# Reading an antibody interface on a bacterial cold-shock domain

The target is a bacterial CSD domain-containing protein, and the binder is an antibody Fv, a paired heavy-chain and light-chain variable domain. Structures and outcomes alike are a prediction model's view of the interface, and nothing here has been measured in a laboratory.

Target sequence: MLLAAVSHSGSVQSGVRRRPTHTPNTGENAVSERKTGTVKWFNDAKGFGFIESDSGDVFVHHSAIRGEGFKSLAEGQKVEFDLVQGQKGPAAEGVQPL

Starting Fv, heavy-chain then light-chain: VH: EVQLVESGGGLVQPGGSLRLSCSASGFNLYTSMIHWVRQVPGKGLVWISFTILYIGETAYADSVRGRFIISRDNAKNTLYLEMNNLRGEDTAVYYCARETSTHVDWGQGTLVTVSS VL: DIQLTQSPDSLAVSLGERATINCKSSQSLLSGNGLYYFLNWYQQRPGQPPRLLIHWGSNRASGVPDRFSGSGFGTDFTLTITSLQAEDVAIYYCQQDKQVPLTFGQGTKLEIK

Structure prediction before any mutation:
Amino acid sequence: MLLAAVSHSGSVQSGVRRRPTHTPNTGENAVSERKTGTVKWFNDAKGFGFIESDSGDVFVHHSAIRGEGFKSLAEGQKVEFDLVQGQKGPAAEGVQPL
Amino acid sequence: EVQLVESGGGLVQPGGSLRLSCSASGFNLYTSMIHWVRQVPGKGLVWISFTILYIGETAYADSVRGRFIISRDNAKNTLYLEMNNLRGEDTAVYYCARETSTHVDWGQGTLVTVSS
Amino acid sequence: DIQLTQSPDSLAVSLGERATINCKSSQSLLSGNGLYYFLNWYQQRPGQPPRLLIHWGSNRASGVPDRFSGSGFGTDFTLTITSLQAEDVAIYYCQQDKQVPLTFGQGTKLEIK
Repeated sequence: MLLAAVSHSGSVQSGVRRRPTHTPNTGENAVSERKTGTVKWFNDAKGFGFIESDSGDVFVHHSAIRGEGFKSLAEGQKVEFDLVQGQKGPAAEGVQPL
Repeated sequence: EVQLVESGGGLVQPGGSLRLSCSASGFNLYTSMIHWVRQVPGKGLVWISFTILYIGETAYADSVRGRFIISRDNAKNTLYLEMNNLRGEDTAVYYCARETSTHVDWGQGTLVTVSS
Repeated sequence: DIQLTQSPDSLAVSLGERATINCKSSQSLLSGNGLYYFLNWYQQRPGQPPRLLIHWGSNRASGVPDRFSGSGFGTDFTLTITSLQAEDVAIYYCQQDKQVPLTFGQGTKLEIK
């Protein structure tokens, strides 16, 4: 239901288009301070959740998690991420466990 | 402490309108997946809608689509269910429920009676 | 729409014994990636709101005693309660959240014999 309801559009809007950054794994991006946070909850079956950060809660879709294969996050897991503005509001991208 | 409290139920005539509230404490409604579910006294559970306010994703059951509208007041951490053109079949206890990955928190419900 | 049919409609079981409740879905509840069943079980005690027992077919929700277990595949799912206790008197519902509209089974009333 929720994979279908939160369909590809939400993930495509926040992740499609992860705008080609001029440096996707750039030293600029890598040396730039990324935000950090703690996974508030993430529903593996539905493929989305929220990260708590010092600037508020941030939406995360499974497509924004770095890595290959099945990607998930655990409640309480510490992560780093880029805060981006998607079509449906702020979202986390490039999410990586710490 | 996570809590949800529904309010605004009552007696209303067919064709009338009513607004239910789901007030949350202990968590942020805006970054939650929230359901409305109703139950005719003595009968089974019937799903009505969900919303994920942060991304603006909302879905409704066919029986209420176009008549029921979800809205919010972020300042009060409160979700509303605006019910229009009410019918006798809408008589039920209305629950709001918060879903996360591993559990669902429910309010105690509010009774809506649609009767002439 | 996905219909869920529970059986039996009611049952009575002696304290300490096993209760088995079945739920049959009109369509497969397997997720598109093949990893999850979108089938949940709820308990509703008299006068109380529902309480989630099992999610994803077989995963116990937080705080649910391990005498409750869910199993199944495809369209056929089972809730099993071992060592039945007095507090387990309730109506049990299966529920699917694979697609909108979300739907519940008709419920199964469990009583102590």

Residues are numbered sequentially along each chain shown, not by an antibody numbering scheme.

## The site

Cold-shock domains are small β-barrels that typically bind single-stranded nucleic acids through exposed aromatic residues. The antibody is modelled over such a surface: target W41, F48, F50 and F59 offer aromatic faces, F70 sits on a nearby loop, and charge is scattered among them at D44, K46, D57 and K88.

In the starting model, the heavy-chain covers the strands. Its Y54 packs on F50, F59 and P90, T31 hydrogen-bonds to D57, and E57 pairs with K88. The light-chain sits over the loops, with Y36 against D44, A45 and F70, and D97 in a salt bridge with K46.

## CDR-H2 against the aromatic strands

The first candidate carries the heavy-chain substitution I52V. In the parent sequence, I52 lies in CDR-H2 and packs on target F48.

The change is predicted to be beneficial, and V52 is carried forward. The valine now packs on W41, F48 and F50, as the whole antibody shifts on the target. Heavy-chain T31 gains hydrogen bonds to K40 and W41, and M33 leaves L2 for W41. There are losses too: Y54 no longer packs on P90, and E99 gives up its salt bridge with K46. Valine is slightly smaller than isoleucine but just as greasy, which may let it settle among the aromatic rings, though the shift makes any single cause uncertain.

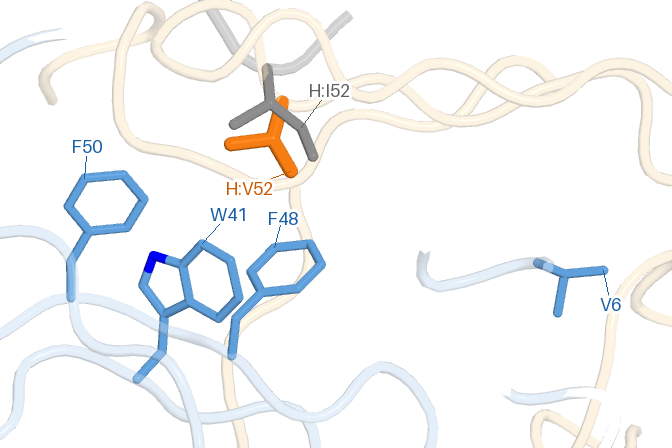
Heavy-chain I52V beside target W41, F48 and F50, with the old side chain in gray, the new one in orange and the target's residues in blue. Throughout, dashed lines are the polar contacts of just the one model drawn; only those that persist from model to model count as bonds in the text.

## CDR-L1 at the loops, CDR-H1 at the strands

The next candidate pairs two light-chain substitutions in CDR-L1, N33P and Y36F. N33 packs on target F70, while Y36 packs on D44 and hydrogen-bonds to it.

Together they are predicted to be deleterious, so the parent sequence stands. P33 still packs on F70, and F36 touches both D44 and F70, but phenylalanine has no hydroxyl and the hydrogen bond to D44 is gone. The pose also moves. Proline could be straining the loop, but the pair was not separated and the contacts do not settle which change matters.

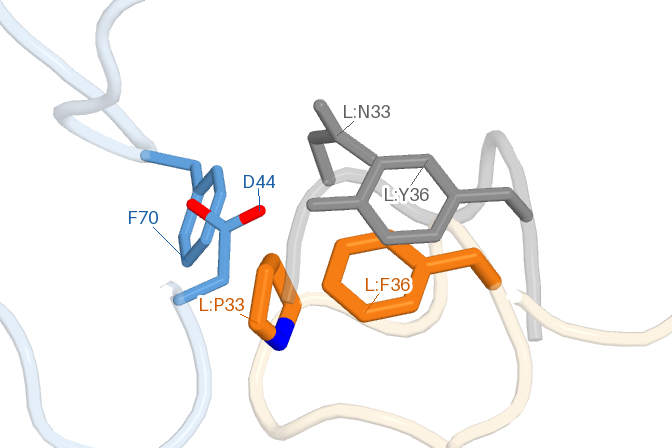
Light-chain N33P and Y36F near target D44 and F70.

Heavy-chain M33L comes next. M33, in CDR-H1, packs on target W41, N43 and F48.

This substitution is predicted to be damaging and is not kept. L33 holds W41 and picks up K46, but loses N43 and F48 as the pose shifts. Leucine's shorter reach may explain the narrower footprint, though not necessarily the outcome.

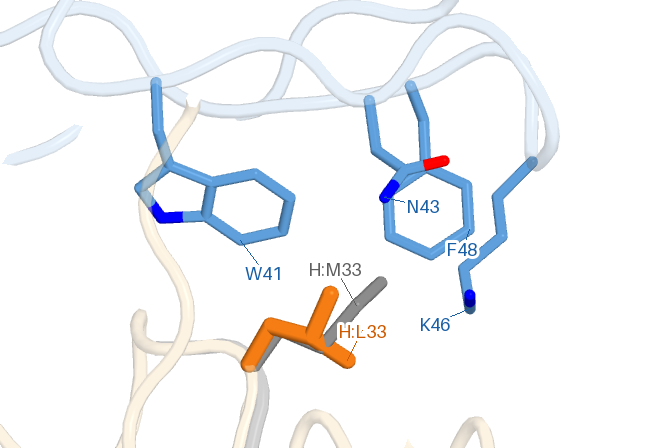
Heavy-chain M33L with target W41, N43, K46 and F48.

## CDR-H3 along the target's loop backbone

This candidate combines heavy-chain S101Q with light-chain Q99T. S101, in CDR-H3, hydrogen-bonds through its side chain to the backbone of F42, while its own backbone hydrogen-bonds to E75, on which it also packs. Light-chain Q99, in CDR-L3, has no steady contact with the target.

The pair is predicted to be advantageous, and both substitutions join the parent sequence. The Q101 side chain now hydrogen-bonds to the backbone of F42, L73 and E75 and packs on A74 and E75, with its own backbone bond to E75 intact. T31 loses its hydrogen bond to K40. Light-chain T99 makes no steady contact either. The new contacts point to glutamine's longer, polar side chain as the likelier source of the gain, but the two changes were never tested apart.

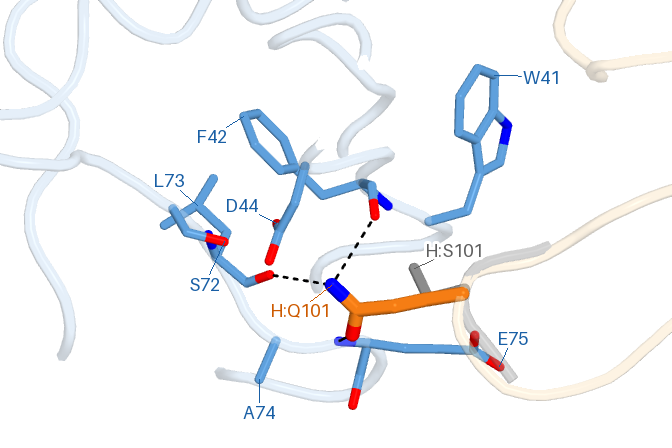
Heavy-chain S101Q alongside target F42, L73, A74 and E75.

The same position is then changed again, with heavy-chain Q101Y. At stake is the set of hydrogen bonds just described, to F42, L73 and E75.

The substitution is predicted to be strongly deleterious, and Q101 stays. The model no longer settles on a trustworthy placement for the antibody, so there are no new contacts to interpret. A bulky aromatic ring is a poor substitute for a flexible amide, which may be why the arrangement fails.

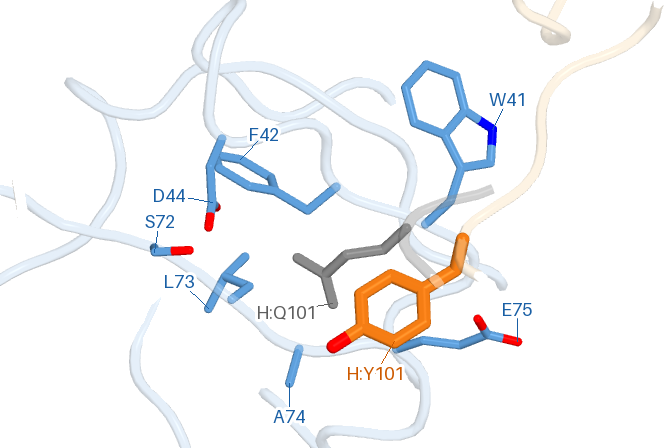
Heavy-chain Q101Y in the setting of target F42, L73, A74 and E75.

## Light-chain charge near K46 and D44

Light-chain V100D comes next, a lone substitution in CDR-L3. V100 only grazes target K46.

It is predicted to be beneficial, and D100 enters the parent sequence. The aspartate forms a salt bridge with K46. The likely reason is simple: a negative side chain suits a lysine better than a neutral, greasy one does.

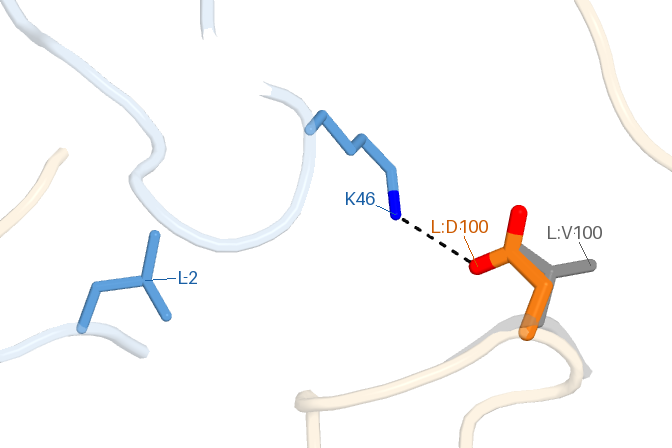
Light-chain V100D next to target K46 and L2.

The following candidate changes CDR-L1 twice, with light-chain G32R and Y36K. G32 makes only slight contact with target F70, and Y36 hydrogen-bonds to D44.

The result is predicted to be neutral, and the parent sequence is unchanged. R32 packs on F70, and K36 packs on D44 and forms a salt bridge with it. Heavy-chain Q101 gains a hydrogen bond to D44, while light-chain N33 lets go of F70. Opposite charges explain the new salt bridge, yet it brings no predicted advantage.

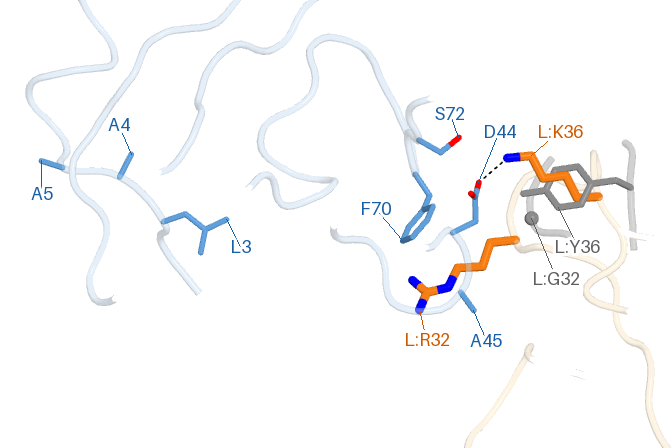
Light-chain G32R and Y36K around target D44 and F70.

## CDR-H1 and CDR-H3 in the updated parent

Heavy-chain M33L returns, now in the updated parent sequence. Here M33 packs on target W41, N43, K46 and F48.

This time it is predicted to be tolerated, with no gain to carry forward. L33 keeps W41 and K46 but not N43 or F48. Much the same contacts accompanied a poorer outcome earlier, so the effect seems to depend on the surrounding sequence, and the contacts do not show how.

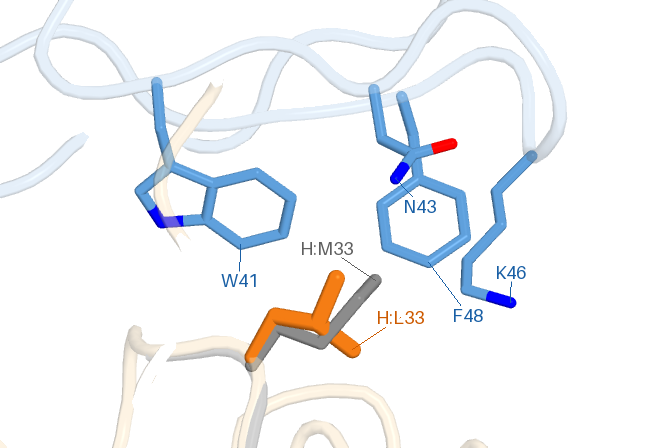
Heavy-chain M33L revisited, with target W41, N43, K46 and F48.

Next, heavy-chain Q101P is paired with light-chain G32A. Q101 holds the backbone of F42, L73 and E75, and G32 lightly touches F70.

The pair is predicted to be deleterious and is set aside. P101 has only marginal contact with W41, F42, N43 and E75, and neighbouring T102 loses its backbone hydrogen bond to E75 and its packing there. A32, by contrast, packs on F70. Proline has no polar side chain to replace glutamine's hydrogen bonds, which probably contributes, although the pairing prevents a firm assignment.

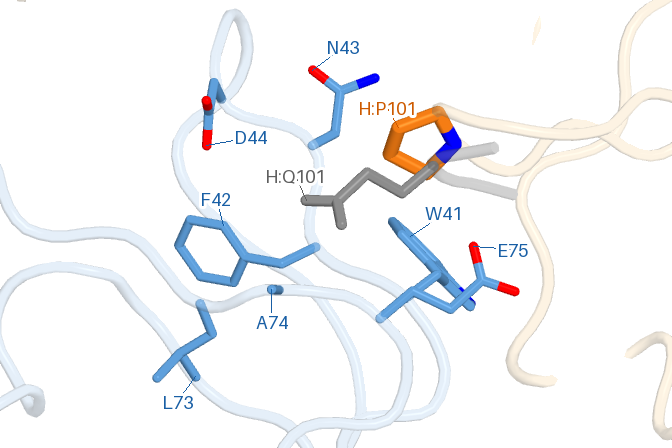
Heavy-chain Q101P by target F42, L73, A74 and E75.

## CDR-L1 facing D44 and F70

Another light-chain pair follows, N33D with Y36K. N33 packs on target F70, and Y36 hydrogen-bonds to D44.

The outcome is predicted to be neutral, and neither change is adopted. D33 still packs on F70, and K36 again forms a salt bridge with D44. On the heavy-chain, T100 gains packing on W41 and Q101 a hydrogen bond to D44. The added contacts do not translate into a better prediction.

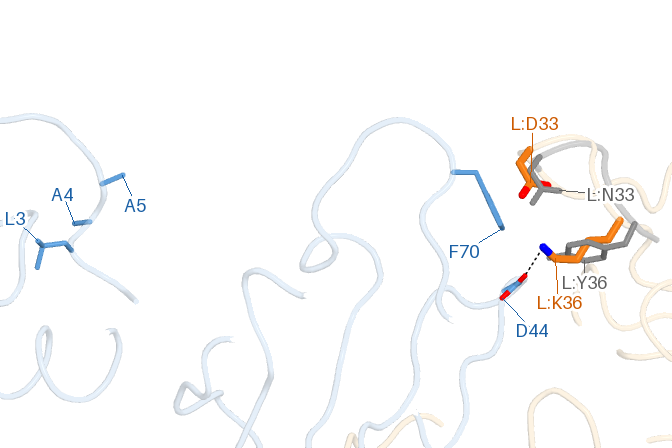
Light-chain N33D and Y36K close to target D44 and F70.

Light-chain Y36S then tests that position alone, replacing the tyrosine that hydrogen-bonds to D44.

It too is predicted to be tolerated, and the parent sequence remains. S36 has no steady contact with the target, and the pose shifts. Serine is probably too short to stand in for tyrosine, but losing the D44 bond carries no clear predicted cost. That loss alone is therefore a weak explanation for the poor result of Y36F with N33P.

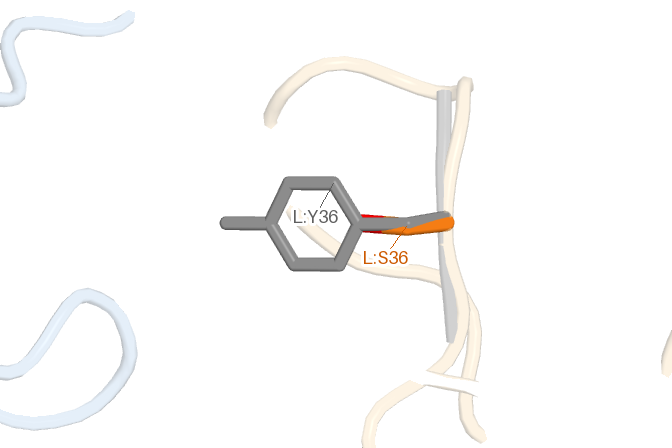
Light-chain Y36S, with the old binder laid onto the new pose and no target residue close enough to be drawn.

## Heavy-chain contacts from D57 to K88

In the next candidate, heavy-chain T31S alters CDR-H1. T31 packs on target F50 and D57, hydrogen-bonds to D57, and makes a backbone hydrogen bond to W41.

The substitution is predicted to be neutral, so T31 stays. S31 preserves all of those contacts, as expected when one small hydroxyl residue replaces another; elsewhere, Y54 loses its packing on K88.

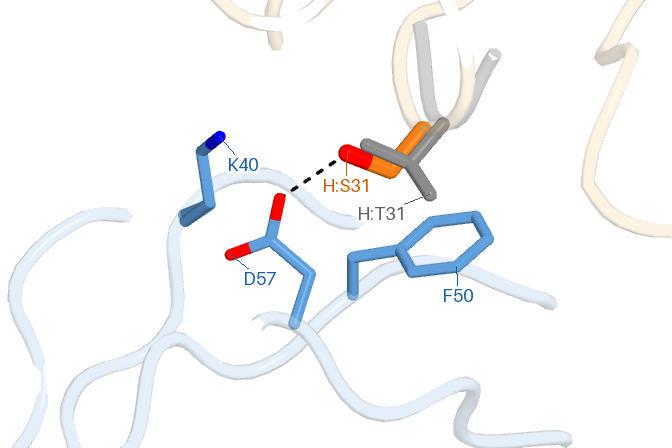
Heavy-chain T31S with target K40, F50 and D57.

Heavy-chain Y54I moves the focus to CDR-H2. Y54 packs on target F50, F59, K88 and G89, and its side chain hydrogen-bonds to the backbone of P90.

The change is predicted to be damaging, and Y54 is retained. I54 packs only on F50, though Q101 gains a hydrogen bond to D44. Isoleucine has neither an aromatic ring nor a hydroxyl, so it likely cannot replace both the packing and the polar contact.

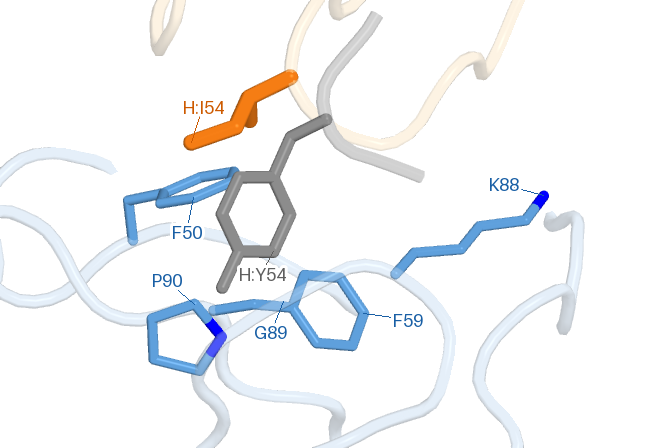
Heavy-chain Y54I facing target F50, F59, K88, G89 and P90.

In CDR-H3, heavy-chain T102S is tried. T102 packs on target E75 and hydrogen-bonds to it through both side chain and backbone.

The result is predicted to be neutral, and the parent sequence holds. S102 keeps the hydrogen bonds but loses the packing, consistent with serine lacking threonine's methyl group. Y54 also loses its packing on K88.

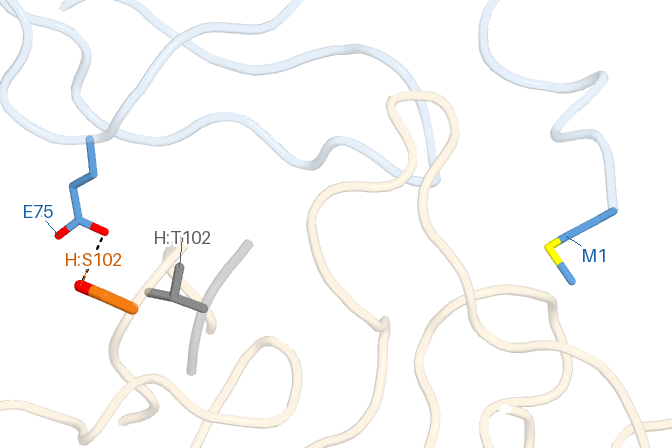
Heavy-chain T102S near target E75 and M1.

Position 54 is changed once more, with heavy-chain Y54P, which again removes the tyrosine that spans F50, F59, K88, G89 and P90.

This is predicted to be strongly deleterious, and Y54 stays. No reliable pose emerges from the model. Proline, like isoleucine, lacks the ring and the hydroxyl, and its rigidity may add to the harm.

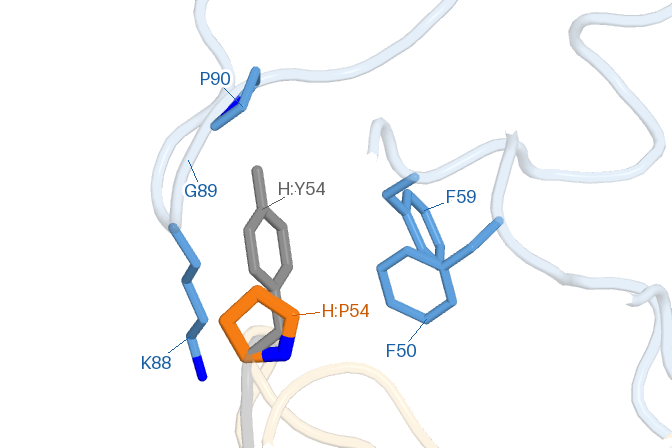
Heavy-chain Y54P at the site of target F50, F59, K88, G89 and P90.

Heavy-chain G56S follows, also in CDR-H2, where G56 has only a faint contact with target K88.

It is predicted to be tolerated but offers no improvement to adopt. S56 touches K88 just as faintly, so the small polar side chain appears to add little.

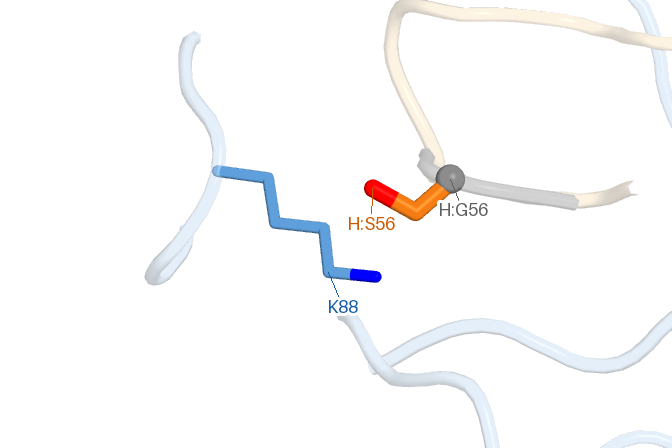
Heavy-chain G56S by target K88, with the old binder laid onto the new pose.

## CDR-H3 and CDR-L1 together

This candidate joins heavy-chain E99R to light-chain G32N. E99 hydrogen-bonds to target N43, and G32 barely reaches F70.

The pair is predicted to be neutral, leaving the parent sequence as it was. R99 has no steady contact with the target, while N32 packs on F70. Heavy-chain I55 gains packing on K88 and T100 on W41, but Y54 loses K88 and T102 loses its packing on E75. These mixed changes do not isolate an effect for either substitution.

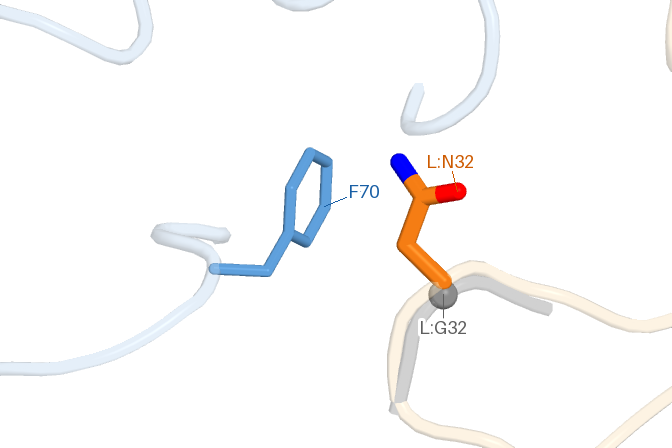
Light-chain G32N and target F70.

## The final design

The best design overall is the parent sequence reached with light-chain V100D. It differs from the starting Fv by heavy-chain I52V and S101Q and light-chain Q99T and V100D, and is predicted to be far better than that start, with a confidently modelled interface.

Final Fv, heavy-chain then light-chain: VH: EVQLVESGGGLVQPGGSLRLSCSASGFNLYTSMIHWVRQVPGKGLVWISFTVLYIGETAYADSVRGRFIISRDNAKNTLYLEMNNLRGEDTAVYYCARETQTHVDWGQGTLVTVSS VL: DIQLTQSPDSLAVSLGERATINCKSSQSLLSGNGLYYFLNWYQQRPGQPPRLLIHWGSNRASGVPDRFSGSGFGTDFTLTITSLQAEDVAIYYCQQDKTDPLTFGQGTKLEIK

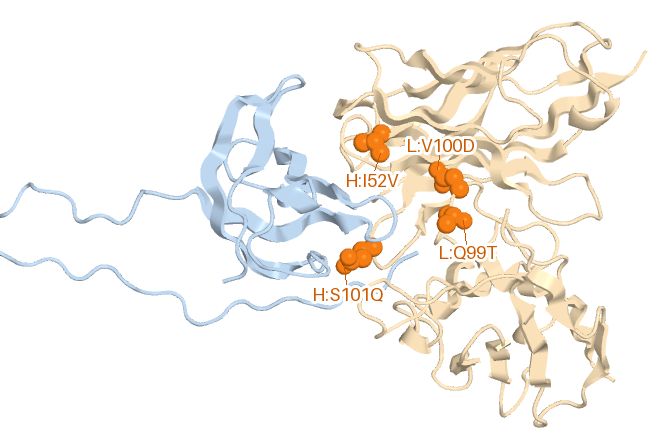
The whole final complex, with the target in pale blue, the binder in pale orange, and the side chains that differ from the start as orange spheres.

## What this target wants from a binder

The predictions favor a heavy-chain that covers the aromatic strands and also grips the loop around E75. At heavy-chain 54, they favor tyrosine, whose ring packs across F50 and F59 while its side chain hydrogen-bonds to the backbone of P90; isoleucine and proline both fare worse. At heavy-chain 52, a compact greasy side chain suits W41, F48 and F50, with valine preferred to isoleucine.

At heavy-chain 101, the predictions favor a flexible, polar side chain that can reach the backbone of F42, L73 and E75. Glutamine fits best so far, though its gain came alongside light-chain Q99T. Tyrosine is best avoided there, and proline looks unpromising, with the caveat that it was tried only alongside G32A.

At light-chain 100, a negative charge is favored opposite K46. Light-chain 36 is more forgiving: lysine, in pairs, and serine, alone, are both predicted to be neutral, so a contact with D44 looks optional. Small hydroxyl residues serve equally well at heavy-chain 31 and 102. Heavy-chain 33 accepts leucine only in the later parent sequence, so it is worth retesting whenever its surroundings change.

The broader lesson is that added contacts are not enough. New salt bridges to D44 and extra packing on F70 bring no predicted gain, so the modelled advantage seems to depend on where a contact forms, not simply on having more of them.